# An antibody Fv against a bacterial DUF433 domain-containing protein

How can one antibody cover greasy side chains and satisfy the charges around them? This site on a bacterial DUF433 domain-containing protein poses that problem: its helices offer leucines, tryptophan and acidic residues, while its loops present arginines, tyrosine and proline.

Target: MSRGVKTWQQTEALLAVMTRAEKAQLLQWVVRDLGDAFPGVESSPGVCGGEPCIVRTRIPVWLLVQARRLGASEADLLQAYPSLRAEDLANAWAYYRSHRREIERQIREHEEA

Starting design: VH: DVQLQESGPSLVKPSQTLSLTCSVTGDSLTDFVWSWIRKFPGNRLEYMGYVSEDGRTGYNPSLKSRISITRDTSKNQYYLDLNSVTTEDTATYYCANELLDYWGQGTLVTVSA VL: DIVLTQSPATLSVTPGNSVSLSCRASQSIIMFLHWYQQKSHESPRLLIKFRKQLESGIPSRFSGSGSGTDFTLSINSVETEDFGMYFCQQGKDGPATFGGGTKLEIK

Predicted structure:
């Protein structure tokens, strides 16, 4: 049995015996822990300088957004980066829509440097 | 921090197969795309091909079916095989990551009778 | 294949002066143009990625400009450590291709 399956089974058992107050506290901790979490995108020290990047890659979201602005198609992006998949682009656009100010700042910093 | 190191013979006879190893530390082969590049006498650089995080390969058409890039994920190593070499394959061979921002030190391979 | 043409082939400069190196692509590569420096007996070193983005640890006297087919690497106030070969590389279409290089040498 994989660690992920065993971990989830143990978690379900704990949830079954927790009070509503305890579940509310757990939800608070999970929300804090997931703060920057986003499907298919991660920000890690030592990867892309901590900038949000497509998981499994070192390709930052700001780069994909900027490339689109300069006229690259999604097909162009998938061709330029063998590591990218179509779902990665969907995740990048979703990330951009919900983190617009951050990504716009990153584009400006890289273009004006 | 990613480090790459090429190893293999420095001298290969014409018509033989040139075989090189790239040892990667700091990242897993299954997380990124990895490349081979060579530099000819006279400062001409040629991108040779890649192996992706899930084992797909892409090769420079100029090398046609002479090139093979493989990997051993348990050793975190990937390999270059170039068949039927001639003196025109004399070059310094580099391994590098997908975005070509991390390069090995390079290894000179001379093809001579 | 996308052909990158670098000019001039050799550029002689007195330290302290500024220079510009040209790279022209045979077709549009949008922003997928990168610049490398290679000194004798060293591996290529990425200077500029995606036409303008300065790589970490590269002095600010290096800058890049252009888009589409015409790109320029500029070095403001060349220092003695800057002499060597400079290559452009496109990453838009496979296979990636490199320019023929510009040798920057002391005048």
């Amino acid at each position: 049995m994989s660690r992920g399956v065993k971990t989830w089974q143990q978690t379900e058992a704990l949830l079954a015996v927790m009070t509503r107050a305890e579940k509310a506290q757990l939800l608070q901790w999970v929300v804090r822990d997931l703060g920057d979490a986003f499907p298919g995108v991660e920000s890690s020290p030592g990867v892309c300088g901590g900038e949000p990047c497509i998981v499994r890659t070192r390709i930052p979201v700001w780069l994909l957004v900027q490339a689109r602005r300069l006229g690259a198609s999604e097909a162009d992006l998938l061709q330029a980066y063998p590591s990218l998949r179509a779902e990665d682009l969907a995740n990048a656009w979703a990330y951009y829509r919900s983190h617009r100010r951050e990504i716009e700042r990153q584009i400006r910093e890289h273009e004006e440097a | 921090d990613v480090q790459l190191q090429e190893s293999g013979p420095s001298l290969v006879k014409p018509s033989q197969t040139l075989s090189l190893t790239c040892s990667v530390t700091g990242d897993s082969l299954t997380d990124f795309v990895w490349s081979w590049i060579r530099k000819f006498p006279g400062n001409r650089l040629e991108y040779m091909g890649y192996v992706s995080e899930d084992g797909r390969t892409g090769y420079n058409p100029s090398l046609k079916s002479r090139i093979s890039i493989t990997r051993d994920t348990s050793k975190n190593q990937y390999y270059l095989d170039l068949n039927s070499v001639t003196t025109e394959d004399t070059a310094t061979y580099y391994c590098a990551n997908e975005l070509l921002d991390y390069w090995g030190q390079g290894t000179l391979v001379t093809v001579s009778a | 294949d996308i052909v990158l043409t670098q000019s001039p082939a050799t550029l002689s400069v007195t330290p302290g002066n500024s220079v510009s190196l040209s790279c022209r692509a045979s077709q549009s590569i949008i922003m997928f143009l990168h610049w490398y420096q290679q000194k004798s007996h060293e591996s290529p070193r990425l200077l500029i990625k995606f036409r303008k983005q300065l790589e970490s640890g590269i002095p600010s006297r290096f800058s890049g400009s252009g888009s589409g087919t015409d790109f320029t690497l500029s070095i403001n106030s060349v220092e003695t450590e800057d002499f060597g070969m400079y290559f452009c590389q496109q990453g838009k279409d496979g296979p990636a291709t490199f320019g023929g290089g510009t040798k920057l040498e002391i005048k």

Numbering runs sequentially along each chain. Every structure and every change in binding described here is a computed prediction, not a measurement. Each mutant is compared with the baseline, the best design so far.

## The heavy-chain and light-chain faces

Problem: What follows from heavy-chain F32->L/L99->I with light-chain F32->Y/F50->L?

Solution: The mutant scores far below the baseline, and no reliable complex emerges. Originally, heavy-chain F32 lies against target R56, T57 and R58, while the other three residues all touch target Y81. Disturbing that cluster may be costly, but no single edit can be blamed.

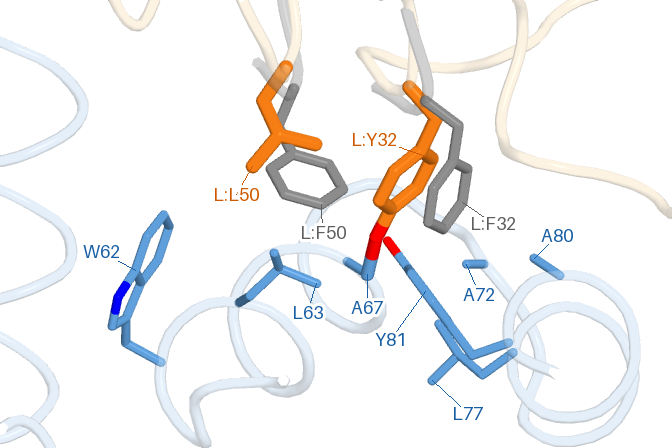
Light-chain F32->Y/F50->L near target L63, L77 and Y81, with old side chains gray, new ones orange and target residues blue. Each close-up shows one of several predicted models, with close polar atoms joined by dashes; some don't hold up in repeat predictions, and the text doesn't count them.

Problem: How does heavy-chain E53->D fare with light-chain Q53->V/K92->L/G94->A?

Solution: It ranks higher, and all four edits enter the baseline. Heavy-chain D53 keeps the salt bridges to target R56 and R85. Light-chain V53 still rests on target W62 and H110 but loses the hydrogen bond to H110. Light-chain L92 trades a salt bridge with target D76 for packing, and light-chain A94 now grazes target Q79. Added nonpolar contact may help, though the credit cannot be divided.

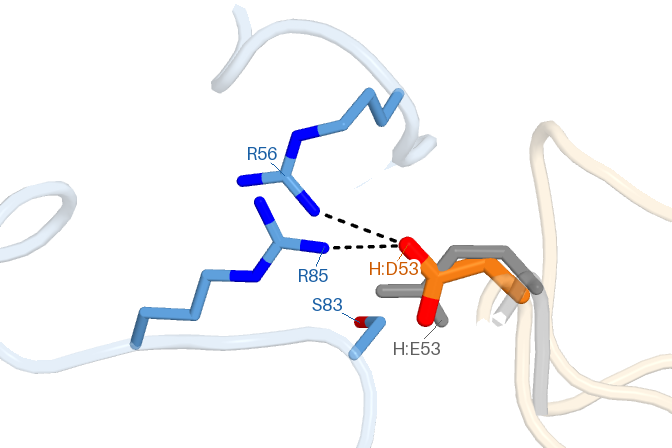
Heavy-chain E53->D with target R56, S83 and R85.

## CDR-L1, CDR-L2 and CDR-H2

Problem: What does light-chain R51->M do in CDR-L2?

Solution: The predicted effect is negative. Arginine forms a salt bridge with target E111, whereas neutral methionine finds no lasting partner. Light-chain M31 also loses contact with target Q66.

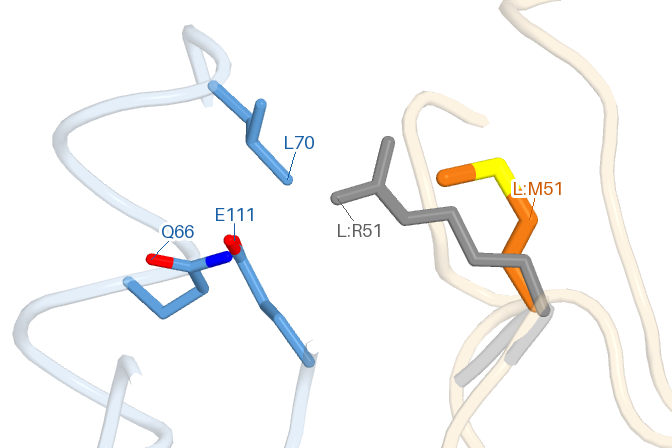
Light-chain R51->M with target Q66, L70 and E111.

Problem: What about heavy-chain Y50->N in CDR-H2?

Solution: This edit is expected to reduce affinity. Tyrosine lies against target P82, which the smaller asparagine only brushes. An aromatic face probably suits the proline ring better than a polar amide.

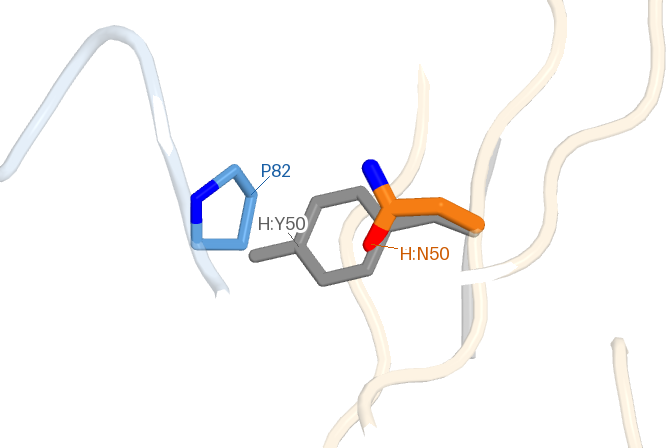
Heavy-chain Y50->N with target P82.

Problem: How does light-chain R51->K compare?

Solution: It scores below the baseline. Lysine keeps the positive charge yet fails to hold target E111, suggesting that arginine's reach or its forked guanidinium group matters.

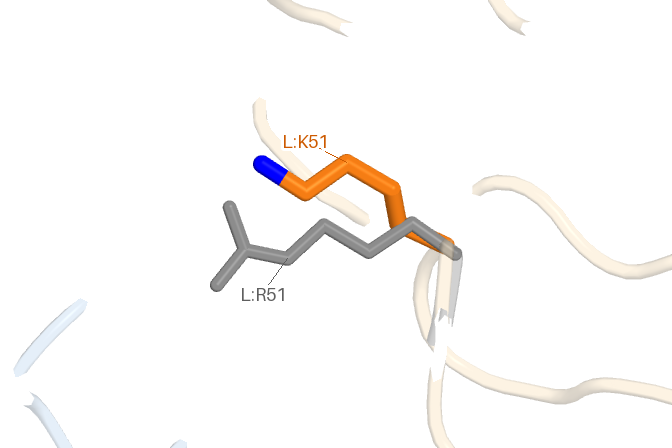
Light-chain R51->K, with the old binder laid onto the new pose and no target residue close enough to draw.

Problem: What happens with light-chain M31->F in CDR-L1?

Solution: The ranking is essentially unchanged, so methionine stays. Both side chains cover target L63, Q66, A67 and L70, a helical patch that seems to accept either large hydrophobic group.

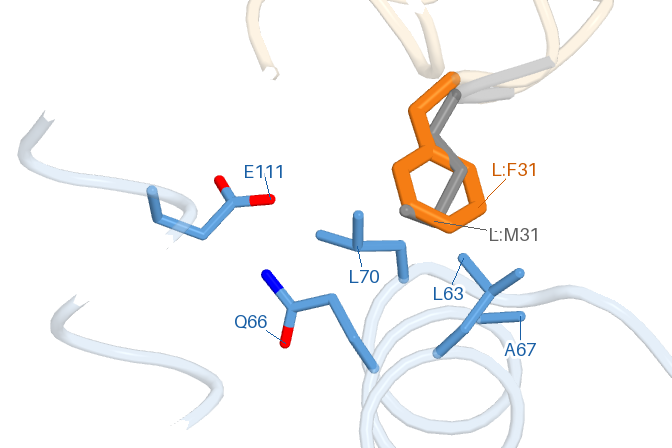
Light-chain M31->F with target L63, Q66, A67 and L70.

Problem: Where does light-chain V53->I land?

Solution: The mutant ranks lower. Isoleucine meets target W62 and H110 just as valine does, so the contacts leave the drop unexplained.

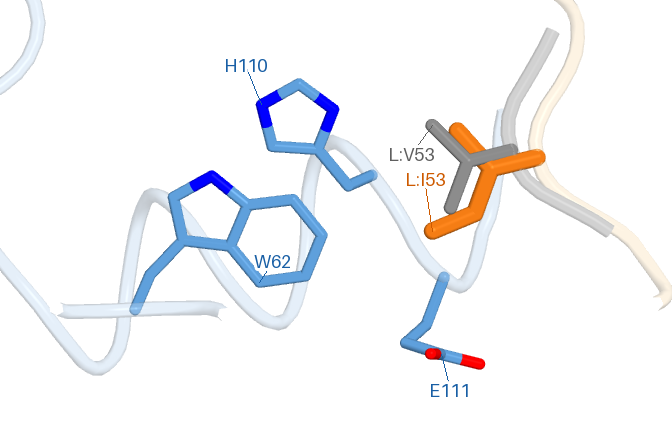
Light-chain V53->I with target W62, H110 and E111.

Problem: What is the effect of heavy-chain Y50->E?

Solution: A large loss of affinity is predicted. Like asparagine, glutamate hardly reaches target P82, and light-chain F32 also slips off target A67. Placing a charge beside a nonpolar ring may compound the loss of tyrosine's packing.

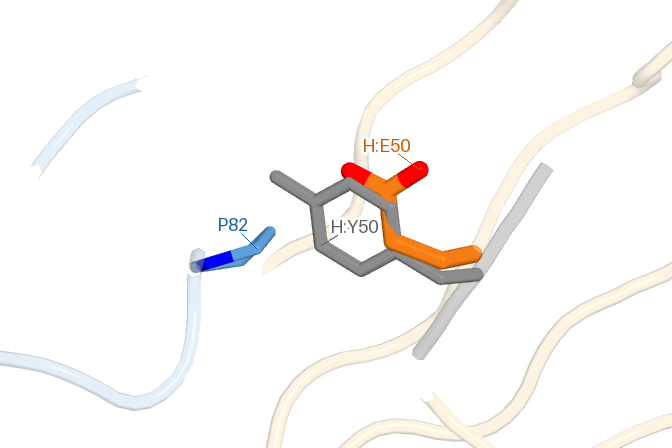
Heavy-chain Y50->E with target P82.

## CDR-H1, CDR-H3 and the light-chain loops

Problem: What comes of heavy-chain D31->N in CDR-H1?

Solution: The predicted effect is neutral, and the baseline stands. Aspartate skims target R56 and T57, and asparagine skims only R56. Heavy-chain D101 gains a salt bridge to target R58, but the charge at heavy-chain position 31 apparently contributes little.

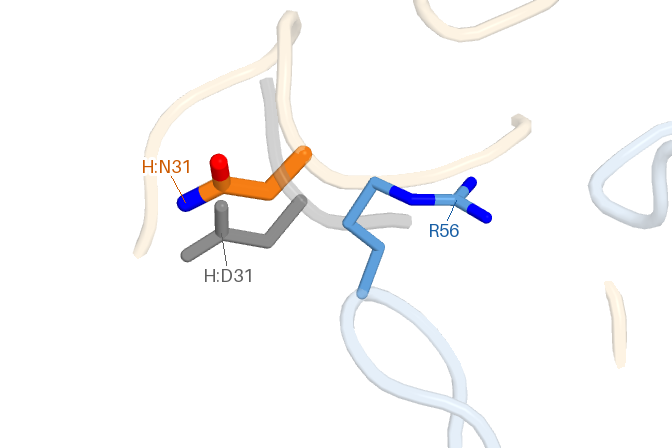
Heavy-chain D31->N with target R56.

Problem: How does heavy-chain Y50->F perform with light-chain I30->V/R51->E/L92->I?

Solution: Together they rank lower. Heavy-chain F50 preserves packing on target P82, as light-chain I92 does on target D76. Light-chain V30 keeps target L70 but loses A72. Light-chain E51 gives up the salt bridge to target E111, and light-chain K52 loses its hydrogen bond to that residue's backbone. The charge reversal is a plausible culprit, though it is not isolated.

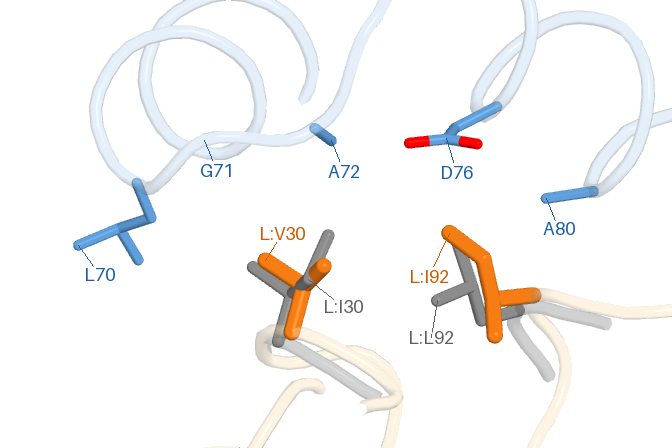
Light-chain I30->V/L92->I with target L70, A72 and D76.

Problem: What results from heavy-chain N97->Y/E98->M/L99->W with light-chain R51->S?

Solution: The predicted effect is strongly negative, and the binder cannot be placed with confidence. In the baseline's CDR-H3, N97 brushes target R58, E98 hydrogen-bonds to target S83, and L99 lies against target R58 and Y81. The bulkier loop may not fit, methionine cannot replace those hydrogen bonds, and serine removes the charge facing target E111.

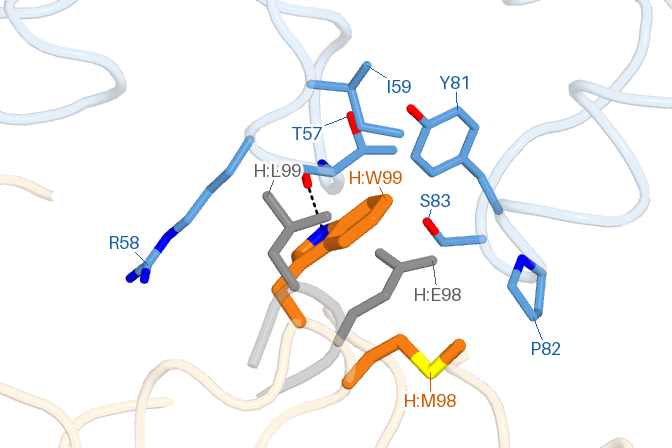
Heavy-chain E98->M/L99->W with target R58, Y81, P82 and S83.

Problem: What does heavy-chain D31->P bring?

Solution: It is expected to enhance affinity and is carried forward. Proline packs against target R56, which aspartate only skims, although heavy-chain D53 loses its salt bridge to that arginine. Since asparagine makes little difference, the gain probably reflects proline's packing or rigidity rather than charge removal.

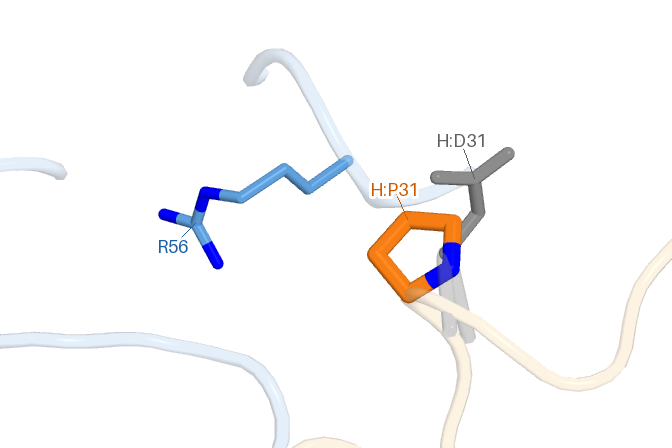
Heavy-chain D31->P with target R56.

Problem: How does light-chain V53->M fare?

Solution: It scores below the baseline. Methionine still touches target W62 and H110, so the contacts offer no explanation. Considering isoleucine too, this spot may prefer a compact side chain.

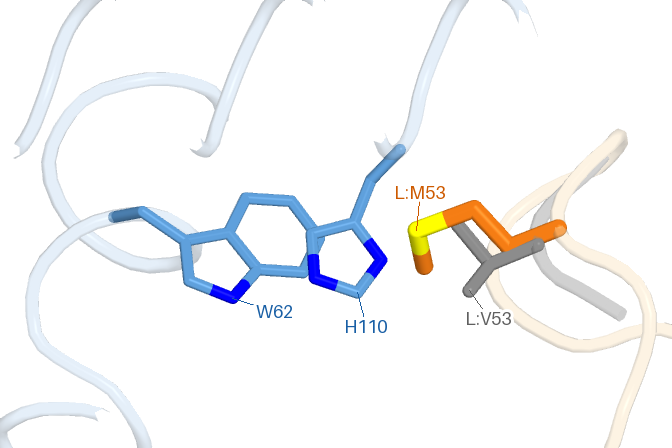
Light-chain V53->M with target W62 and H110.

Problem: What happens after heavy-chain V33->A?

Solution: The mutant ranks far lower. Valine sits against target P82 and S83, while alanine holds neither. Its two missing methyl groups probably leave a gap over this loop.

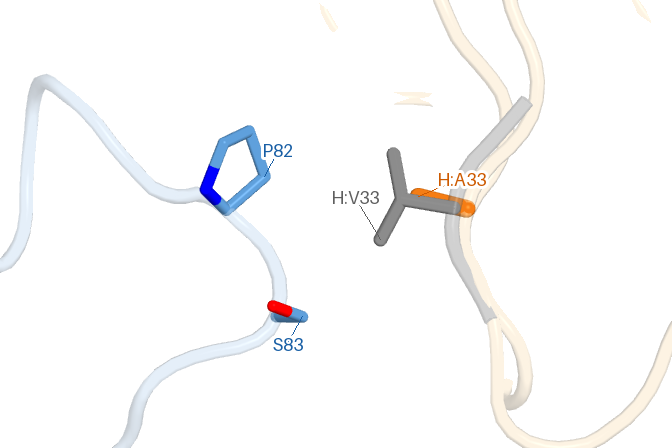
Heavy-chain V33->A with target P82 and S83.

Problem: And next door, heavy-chain F32->G?

Solution: This scores above the baseline and replaces it. Glycine gives up the ring's packing on target R56, T57 and R58. Target R58 switches its salt bridge from heavy-chain D27 to D101. Heavy-chain D54 pairs with target R85, although the like-charged heavy-chain R56 also draws near. Removing the ring may let the loops settle into better charge pairing.

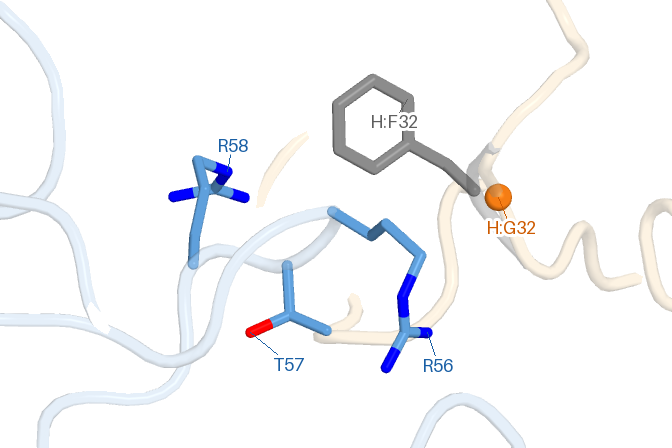
Heavy-chain F32->G with target R56, T57 and R58.

Problem: What about heavy-chain D101->Q with light-chain I30->N/R51->H/G91->V?

Solution: The combination is expected to reduce affinity sharply. Heavy-chain Q101 loses the salt bridge to target R58, and light-chain H51 and K52 both lose theirs to target E111. Light-chain N30 exchanges packing on target L70 and A72 for a hydrogen bond to the backbone of target G71. Light-chain V91, like glycine, only grazes target A80. The broken charge pairs are likely contributors.

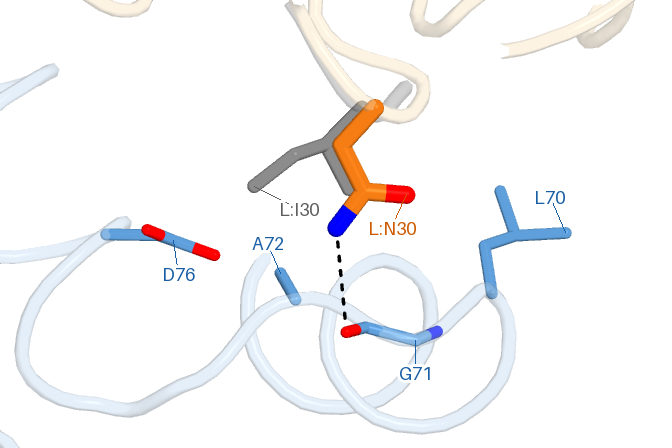
Light-chain I30->N near target L70, G71 and A72, with the old binder laid onto the new pose.

## The whole interface

The best design carries heavy-chain D31->P/F32->G/E53->D and light-chain Q53->V/K92->L/G94->A. It ranks far above the start, with a confidently predicted interface.

Final design: VH: DVQLQESGPSLVKPSQTLSLTCSVTGDSLTPGVWSWIRKFPGNRLEYMGYVSDDGRTGYNPSLKSRISITRDTSKNQYYLDLNSVTTEDTATYYCANELLDYWGQGTLVTVSA VL: DIVLTQSPATLSVTPGNSVSLSCRASQSIIMFLHWYQQKSHESPRLLIKFRKVLESGIPSRFSGSGSGTDFTLSINSVETEDFGMYFCQQGLDAPATFGGGTKLEIK

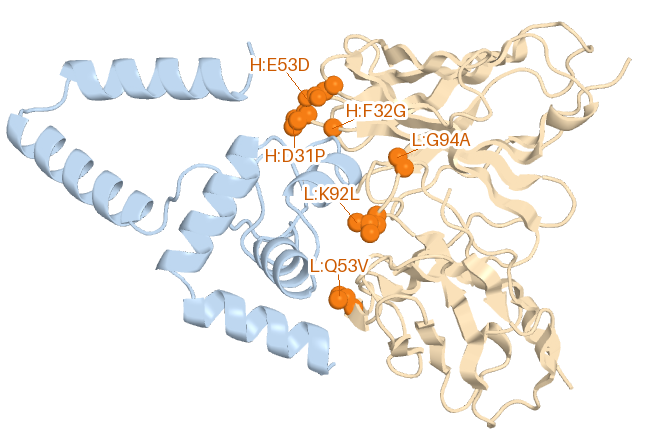
The final complex, with the target pale blue, the binder pale orange and side chains that differ from the start as orange spheres.

What does this target want? The predictions favor nonpolar cover for target P82, from aromatic heavy-chain Y50 and branched V33. In CDR-H1 they favor proline at 31 and glycine at 32. On the light chain, they favor arginine at 51 for target E111, compact valine at 53 for target W62 and H110, and methionine or phenylalanine at 31 for the helical patch.

Other contacts appear in the model but are not tested singly. Heavy-chain L99 and light-chain F32 and F50 surround target Y81, while light-chain I30 and L92 cover target L70 and D76 respectively. Heavy-chain E98 hydrogen-bonds to target S83, and the acidic heavy-chain D54 and D101 meet target R85 and R58.

The predictions argue against small polar or acidic residues at heavy-chain 50, shrinking heavy-chain V33, enlarging light-chain V53, and replacing light-chain R51, even with lysine.